# Binding an ArsR-type helix-turn-helix protein

An arginine projects from a strand of the target, offering a positive charge for salt bridges and a long hydrocarbon stem for packing. The target is an HTH ArsR-type domain-containing protein from unclassified Actinomycetota, and the design is a 75-residue minibinder. Structures are computed rather than measured, as is every verdict on whether an edit strengthens, weakens or preserves binding.

Target sequence: MKEDRQRYALHAAVFAALSNPTRHELMHLLCKGPRNPSELAEALEVSRPNVSQHLALLQREGLVKRSRQGGRVLWEVVDPRLSQACELIDEILTRQLAHKVEVLEK

Starting binder: SKAKDAIREVAEKIKSMKKAEIFDYIEEVAGEAEEAMETAGGEERRELEFLSDVLTAMLLDENNDFVGVANRALQ

Predicted complex (target, then binder):
């Protein structure tokens, strides 16, 4: 049906937004709690404009948002279930890495 | 327009700021615009969206040409 294909296109847009390694790491950091852009730039070892580019893309896809606390801007995930998704992906990758190590050690 | 007036004010204010201060200031103004959009409709919302788009373009500029981005938007 057309609605089902539209939905998968939306899913693909979200996965495309997370396909960049730096953007994926940024998402993971925000899943642990709100961060200001300078903290993100330092943690990712990238420029401030680069962090802003990644945040703008994630925001456009509805994954992150700004919040304002005491005159400071923080970025945070839109939905706490994104933290659960990050954990599941991490678990899957950890299992796959352990498998690859076993194959190499044989 | 109100959006263009806000852009002019941002462009003027940042001329006396260090680069790190400019980023923080633009982030704050962008956050204020987003907050205002939550309750805005019609022309006011369109003005806030334009302002937000320009502020975002300033933040994304890899050459840190904040004033240049603002001036192009004012044309």
């Amino acid at each position: 049906m057309k609605e089902d294909r539209q939905r998968y296109a939306l899913h693909a847009a979200v996965f495309a937004a997370l396909s960049n390694p730096t953007r994926h790491e940024l998402m993971h950091l925000l899943c642990k709690g709100p961060r200001n852009p300078s903290e993100l730039a330092e943690a990712l070892e990238v420029s401030r404009p680069n962090v802003s580019q990644h945040l703008a893309l994630l925001q456009r896809e509805g994954l992150v948002k700004r919040s304002r606390q005491g005159g400071r801007v923080l970025w945070e995930v839109v939905d706490p279930r994104l933290s659960q998704a990050c954990e599941l992906i991490d678990e899957i990758l950890t299992r796959q890495l352990a498998h690859k190590v076993e194959v190499l050690e044989k | 327009s109100k959006a263009k007036d806000a852009i002019r004010e941002v462009a003027e204010k940042i001329k006396s700021m260090k680069k790190a201060e400019i980023f923080d200031y633009i982030e704050e103004v962008a956050g204020e615009a987003e907050e205002a959009m939550e309750t805005a409709g019609g022309e006011e919302r369109r003005e806030l969206e334009f302002l937000s788009d320009v502020l975002t373009a300033m933040l994304l500029d890899e050459n840190n040409d904040f004033v240049g981005v603002a001036n192009r938007a004012l044309q």

That arginine is Arg66, and the target adds Arg68 and Arg48 nearby. Binder helix 2 faces them with Phe23, Glu27, Glu28, Glu32, Glu34 and Glu35, while Leu60 of helix 3 rests against target Ser52 and Gln53. Each step edits the best design so far, called the reference.

## Helix 2 and the target's arginines

Step 1. Following E32D, the binder is predicted to bind about as strongly as before. The shorter acid keeps the salt bridge to target Arg68. Binder Glu28 gains a backbone hydrogen bond to that arginine while Glu35 loses its bridge, changes that may offset each other. The reference stays.

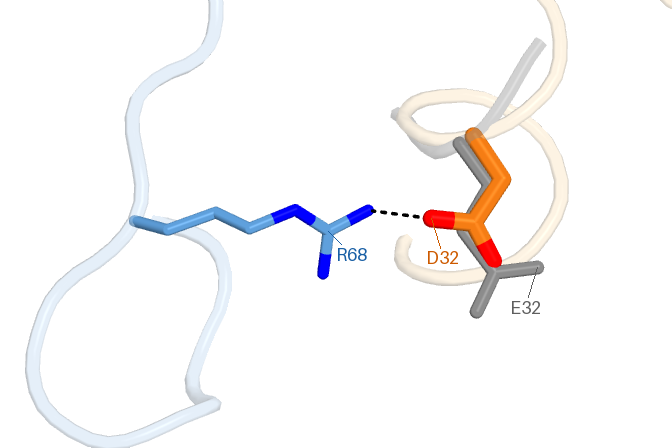
E32D beside target Arg68, with the old side chain gray, the new one orange and target residues blue. In every panel, a dashed line is a polar contact in that particular model; some don't hold up in repeat predictions, and the text doesn't count them.

Step 2. A30S versus the reference gives the reference a large predicted advantage. Binder Ala30 only grazes target Arg66, and with serine the binder cannot be placed reliably. The contacts do not explain why an added hydroxyl costs so much.

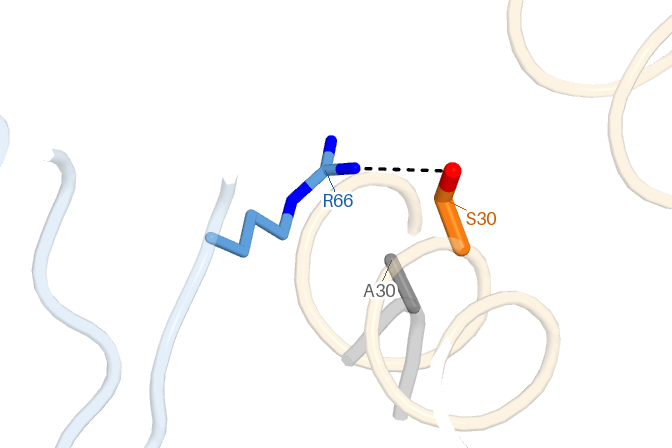
A30S beside target Arg66.

Step 3. In the F23Y+A30S+G31A variant, the binder's modelled hold is stronger. Binder Tyr23 lies against target Arg48 and Pro49, as phenylalanine did. Where contact was faint, Ser30 now settles against target Arg66 and Ala31 against Arg68. Alanine may also steady the helix better than glycine, but no single edit can take the credit. All three carry forward, including the serine that fared badly alone.

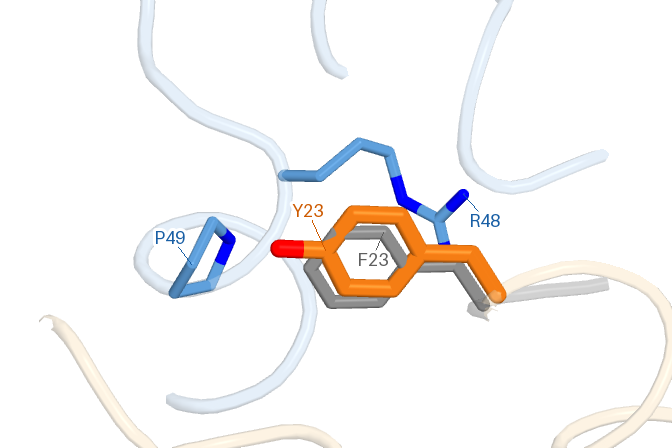
F23Y beside target Arg48 and Pro49.

Step 4. Following E32K, the binder is expected to bind far less tightly. Binder Glu32 pairs with target Arg68, whereas the lysine variant has no dependable docking. Repulsion between positive charges is the likely reason.

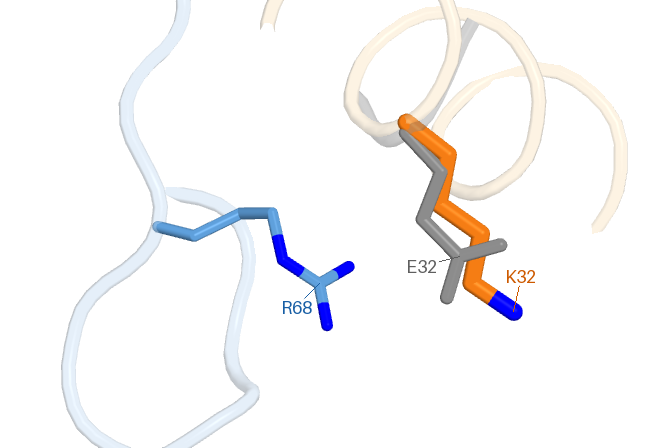
E32K beside target Arg68.

Step 5. With Y23S+E27F+L59Y, predicted binding is far weaker. In the reference, binder Glu27 bridges target Arg48 and Arg66, hydrogen-bonds to Trp75, and leans on Pro37 and Val73. Phenylalanine cannot supply those polar bonds. Serine also removes the binder's ring from target Arg48 and Pro49, and tyrosine enlarges the binder's marginal Leu59. No trustworthy complex emerges, and the blame cannot be divided.

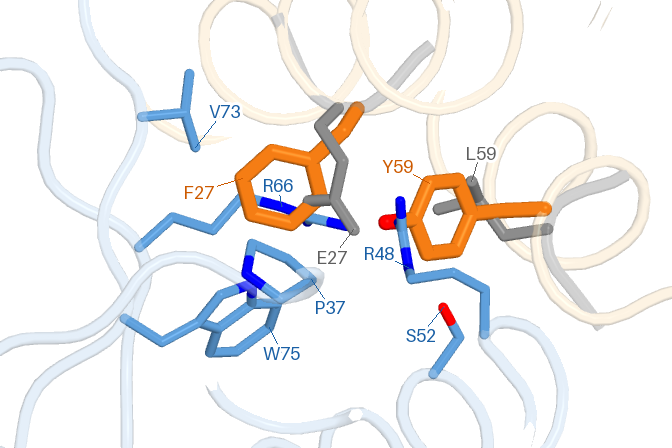
E27F+L59Y laid onto the earlier pose, with target Pro37, Arg48, Ser52, Arg66, Val73 and Trp75.

Step 6. Comparing E28D with the reference, computed binding strongly favors the reference. Binder Glu28 pairs with target Arg68 and touches Val73, but the aspartate variant finds no convincing placement. Since the charge is unchanged, shorter reach or aspartate's poorer fit in helices may be responsible.

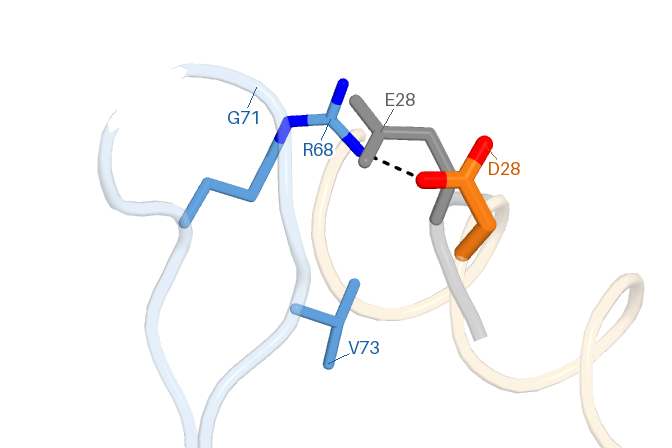
E28D beside target Arg68, Gly71 and Val73.

Step 7. In the Y23K+A31S+L60Y variant, the predicted hold is far weaker. The replaced binder residues meet target Arg48 and Pro49 (Tyr23), Arg68 (Ala31), and Ser52 and Gln53 (Leu60). The variant's position is uncertain. Lysine near an arginine could repel and tyrosine could crowd the target helix, but neither effect is isolated.

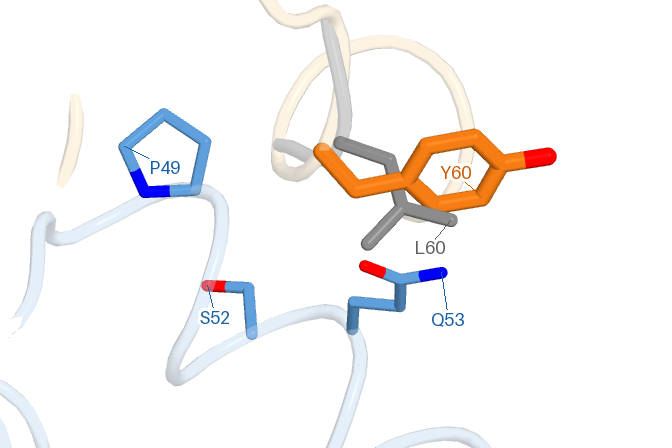
L60Y laid onto the earlier pose, with target Pro49, Ser52 and Gln53.

Step 8. Following E27Y, the binder is expected to bind much less tightly. The edit removes the carboxylate linking target Arg48, Arg66 and Trp75, and no reliable arrangement replaces it. This lone substitution suggests that a ring, even one bearing a hydroxyl, cannot stand in for that charge.

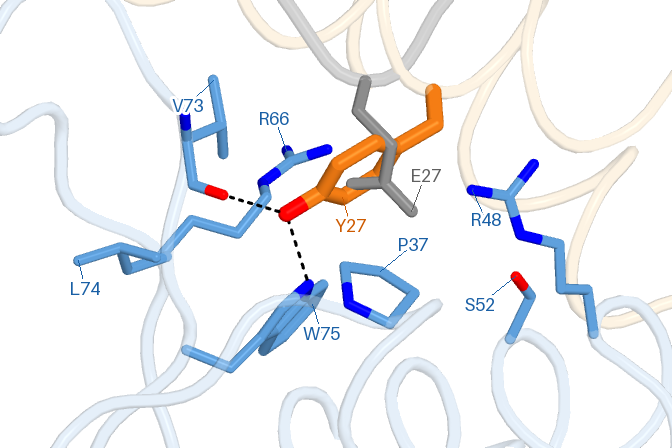
E27Y among target residues including Pro37, Arg48, Arg66, Val73 and Trp75.

Step 9. With E32D, now made on the step 3 design, the binder is predicted to bind more strongly. Asp32 keeps the salt bridge to target Arg68, while binder Glu28 loses its bridge and Ala31 its packing with that arginine. These contacts do not explain the gain. Asp32 carries forward, and the contrast with step 1 shows that an edit's value can depend on its surroundings.

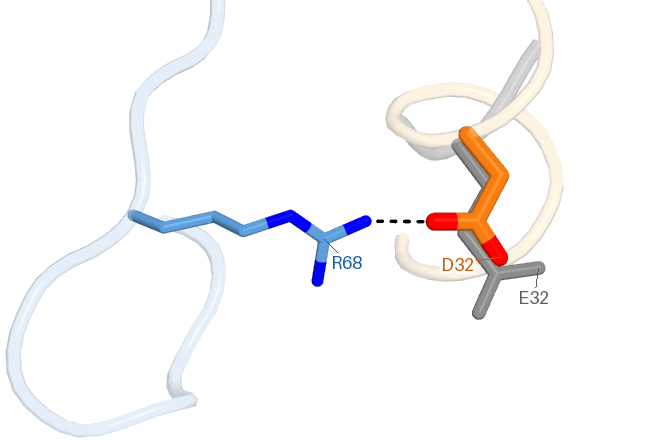
E32D beside target Arg68.

## Helix 3, its loop and the neighboring acids

Step 10. D61S versus the reference is a large predicted advantage to the reference. Binder Asp61, in the loop, only skims target Pro49, and serine skims Gln53. Elsewhere, binder Glu27 loses its bridge to target Arg48, and both Glu27 and Glu28 leave Val73. Binder Asp24 picks up Arg48 and Tyr23 gains Pro49, apparently without compensating. The loop may influence how helix 2 sits.

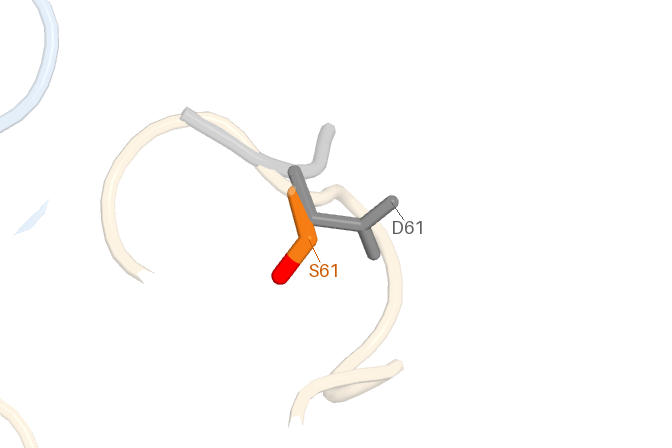
D61S with the old binder laid onto the new pose and no target residue close enough to draw.

Step 11. In the Y23R+E34K+L59F variant, the modelled hold is much weaker. Binder Tyr23 normally rests on target Arg48, Glu34 bonds to target Gln59 and Arg66, and Leu59 makes only glancing contact. The variant cannot be docked with confidence. New positive charges facing arginines are plausible causes, though the edits are not separated.

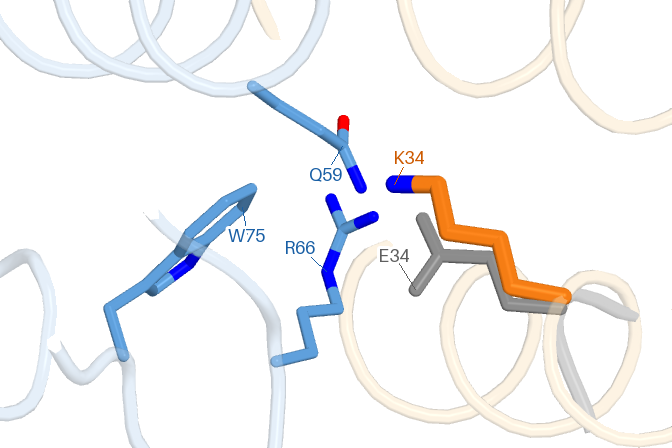
E34K laid onto the earlier pose, with target Gln59, Arg66 and Trp75.

Step 12. Following E27D, the binder is expected to bind about as tightly as the reference. Asp27 still bridges target Arg48 and Arg66 but gives up Pro37, Val73 and Trp75. Binder Tyr23 gains target Pro49 and Ser52, and Asp24 pairs with Arg48, while binder Glu34 and Leu60 lose packing. Charge appears to matter more than length here. Glu27 stays.

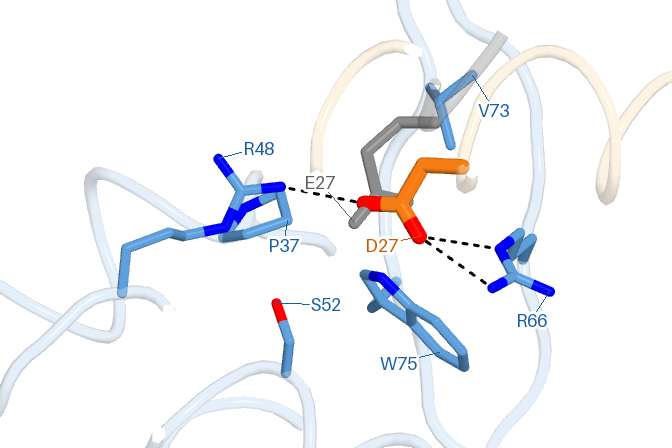
E27D among target Pro37, Arg48, Ser52, Arg66, Val73 and Trp75.

Step 13. With E28D, now alongside Asp32, predicted binding is far weaker. Binder residue 28 trades contact with target Val73 for a backbone hydrogen bond to Arg68. Binder Glu27 loses its bonds to target Arg48 and Trp75, and Ser30 leaves Arg66, although Tyr23 gains Pro49. As in step 6, charge alone seems insufficient.

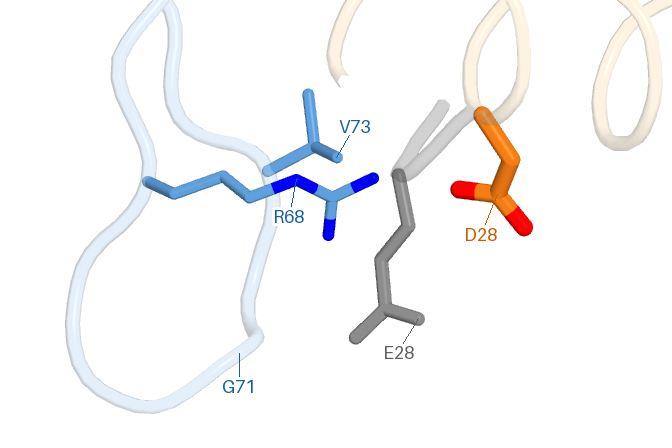
E28D beside target Arg68, Gly71 and Val73.

Step 14. L60T versus the reference gives the variant the predicted advantage. Threonine keeps leucine's contact with target Ser52 and Gln53 and adds a backbone hydrogen bond to Gln53. Binder Glu62 now hydrogen-bonds to target Ser47 and Gln53, although Glu27 loses packing with Pro37 and Glu34 with Arg66. The smaller side chain may let the loop approach this polar patch. Thr60 carries forward.

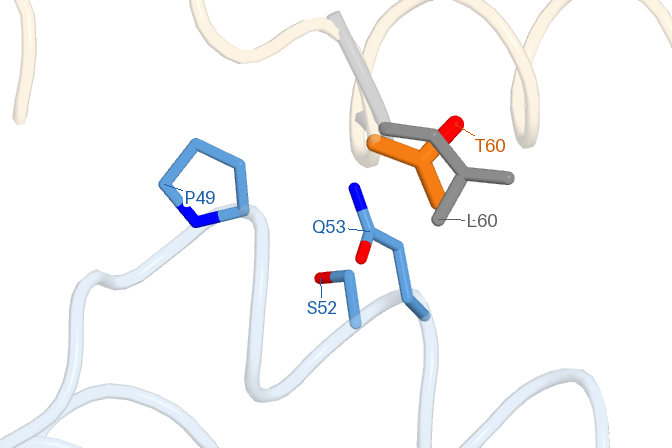
L60T beside target Pro49, Ser52 and Gln53.

Step 15. In the E35A+E62F+N64V variant, the computed hold is essentially unchanged. Binder residue 35 loses its bridge to target Arg68, and residue 62 exchanges hydrogen bonds to Ser47 and Gln53 for a brush with Pro49. Binder residue 64 remains at the fringe of that proline. The lost bonds may be dispensable, or the edits may compensate for one another. The reference stays.

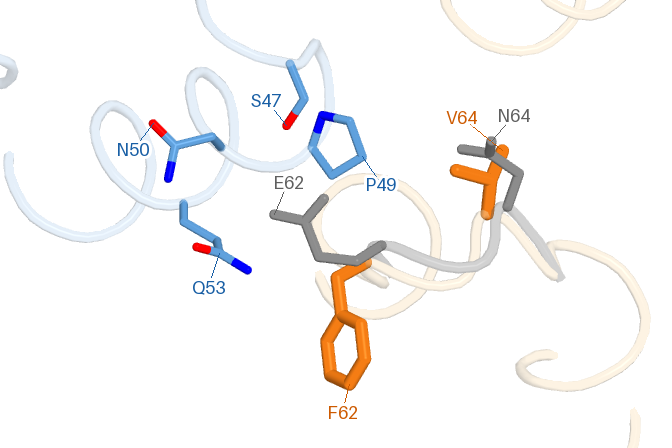
E62F+N64V beside target Ser47, Pro49, Asn50 and Gln53.

## The face of helix 2 around residues 27 and 31

Step 16. Following E27H+S30Y+T60N, the binder is expected to bind far less tightly. Histidine removes the acid between target Arg48 and Arg66, tyrosine adds bulk against Arg66, and asparagine replaces the threonine at target Ser52 and Gln53. With no credible bound structure, their separate costs are unknown.

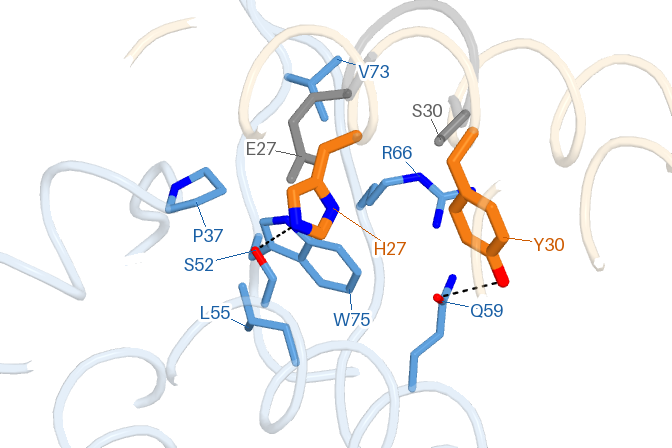
E27H+S30Y among target residues including Pro37, Gln59, Arg66, Val73 and Trp75.

Step 17. With E27R, the binder is predicted to bind much more weakly. A positive side chain replaces the acid that joins target Arg48 and Arg66, and the modelled binder has no settled position. Repulsion probably compounds the loss of the salt bridges.

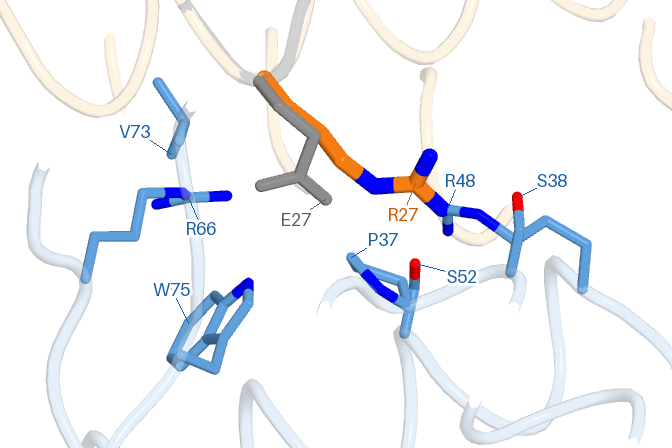
E27R laid onto the earlier pose, among target residues including Arg48, Arg66, Val73 and Trp75.

Step 18. Comparing Y23V+A31S+E62D with the reference, predicted binding strongly favors the reference. The binder shifts: residue 23 moves from target Arg48 to Pro49 and Gln53, and residue 31 leaves Val73 to touch Arg66 and hydrogen-bond to Arg68. Asp62 loses the bonds to target Ser47 and Gln53. Binder Ser30 swaps packing for a hydrogen bond with Arg66, and binder Asp24 and Thr56 gain target Arg48 and Arg60, respectively. Yet binder Glu27 loses Arg48 and Trp75, which may outweigh the new contacts.

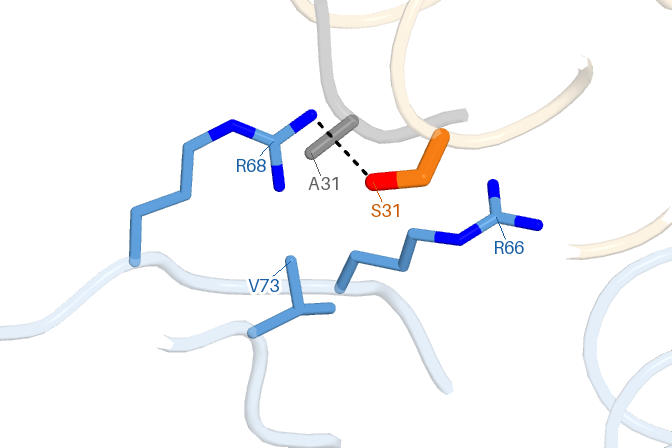
A31S beside target Arg66, Arg68 and Val73.

## The whole interface

The best design comes from step 14 and carries F23Y+A30S+G31A+E32D+L60T. It is predicted to bind far better than the start, with a confidently modelled interface.

Final binder: SKAKDAIREVAEKIKSMKKAEIYDYIEEVSADAEEAMETAGGEERRELEFLSDVLTAMLTDENNDFVGVANRALQ

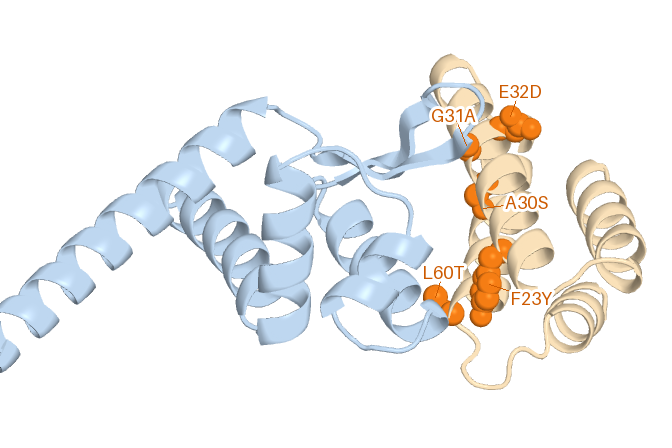
The final complex, with the target pale blue, the binder pale orange and side chains that differ from the start as orange spheres.

The predictions favor an acidic helix facing target Arg48, Arg66 and Arg68. Its anchor is binder position 27, where either glutamate or aspartate serves. Position 28 prefers glutamate, while 32 prefers aspartate once Tyr23, Ser30 and Ala31 are present. That aromatic ring and those small side chains are supported as a set. Binder Glu34 links target Gln59 and Arg66, though it is never tested alone.

Near the target's polar Ser52 and Gln53, the predictions favor threonine over leucine at binder position 60, and keeping Asp61 despite its scant contact. Binder positions 35, 62 and 64 tolerate a joint change to nonpolar residues. The models disfavor positive charge at 27 or 32, an aromatic ring at 27, and shortening Glu28. Edits elsewhere that separate binder residue 27 from target Arg48 also fare poorly.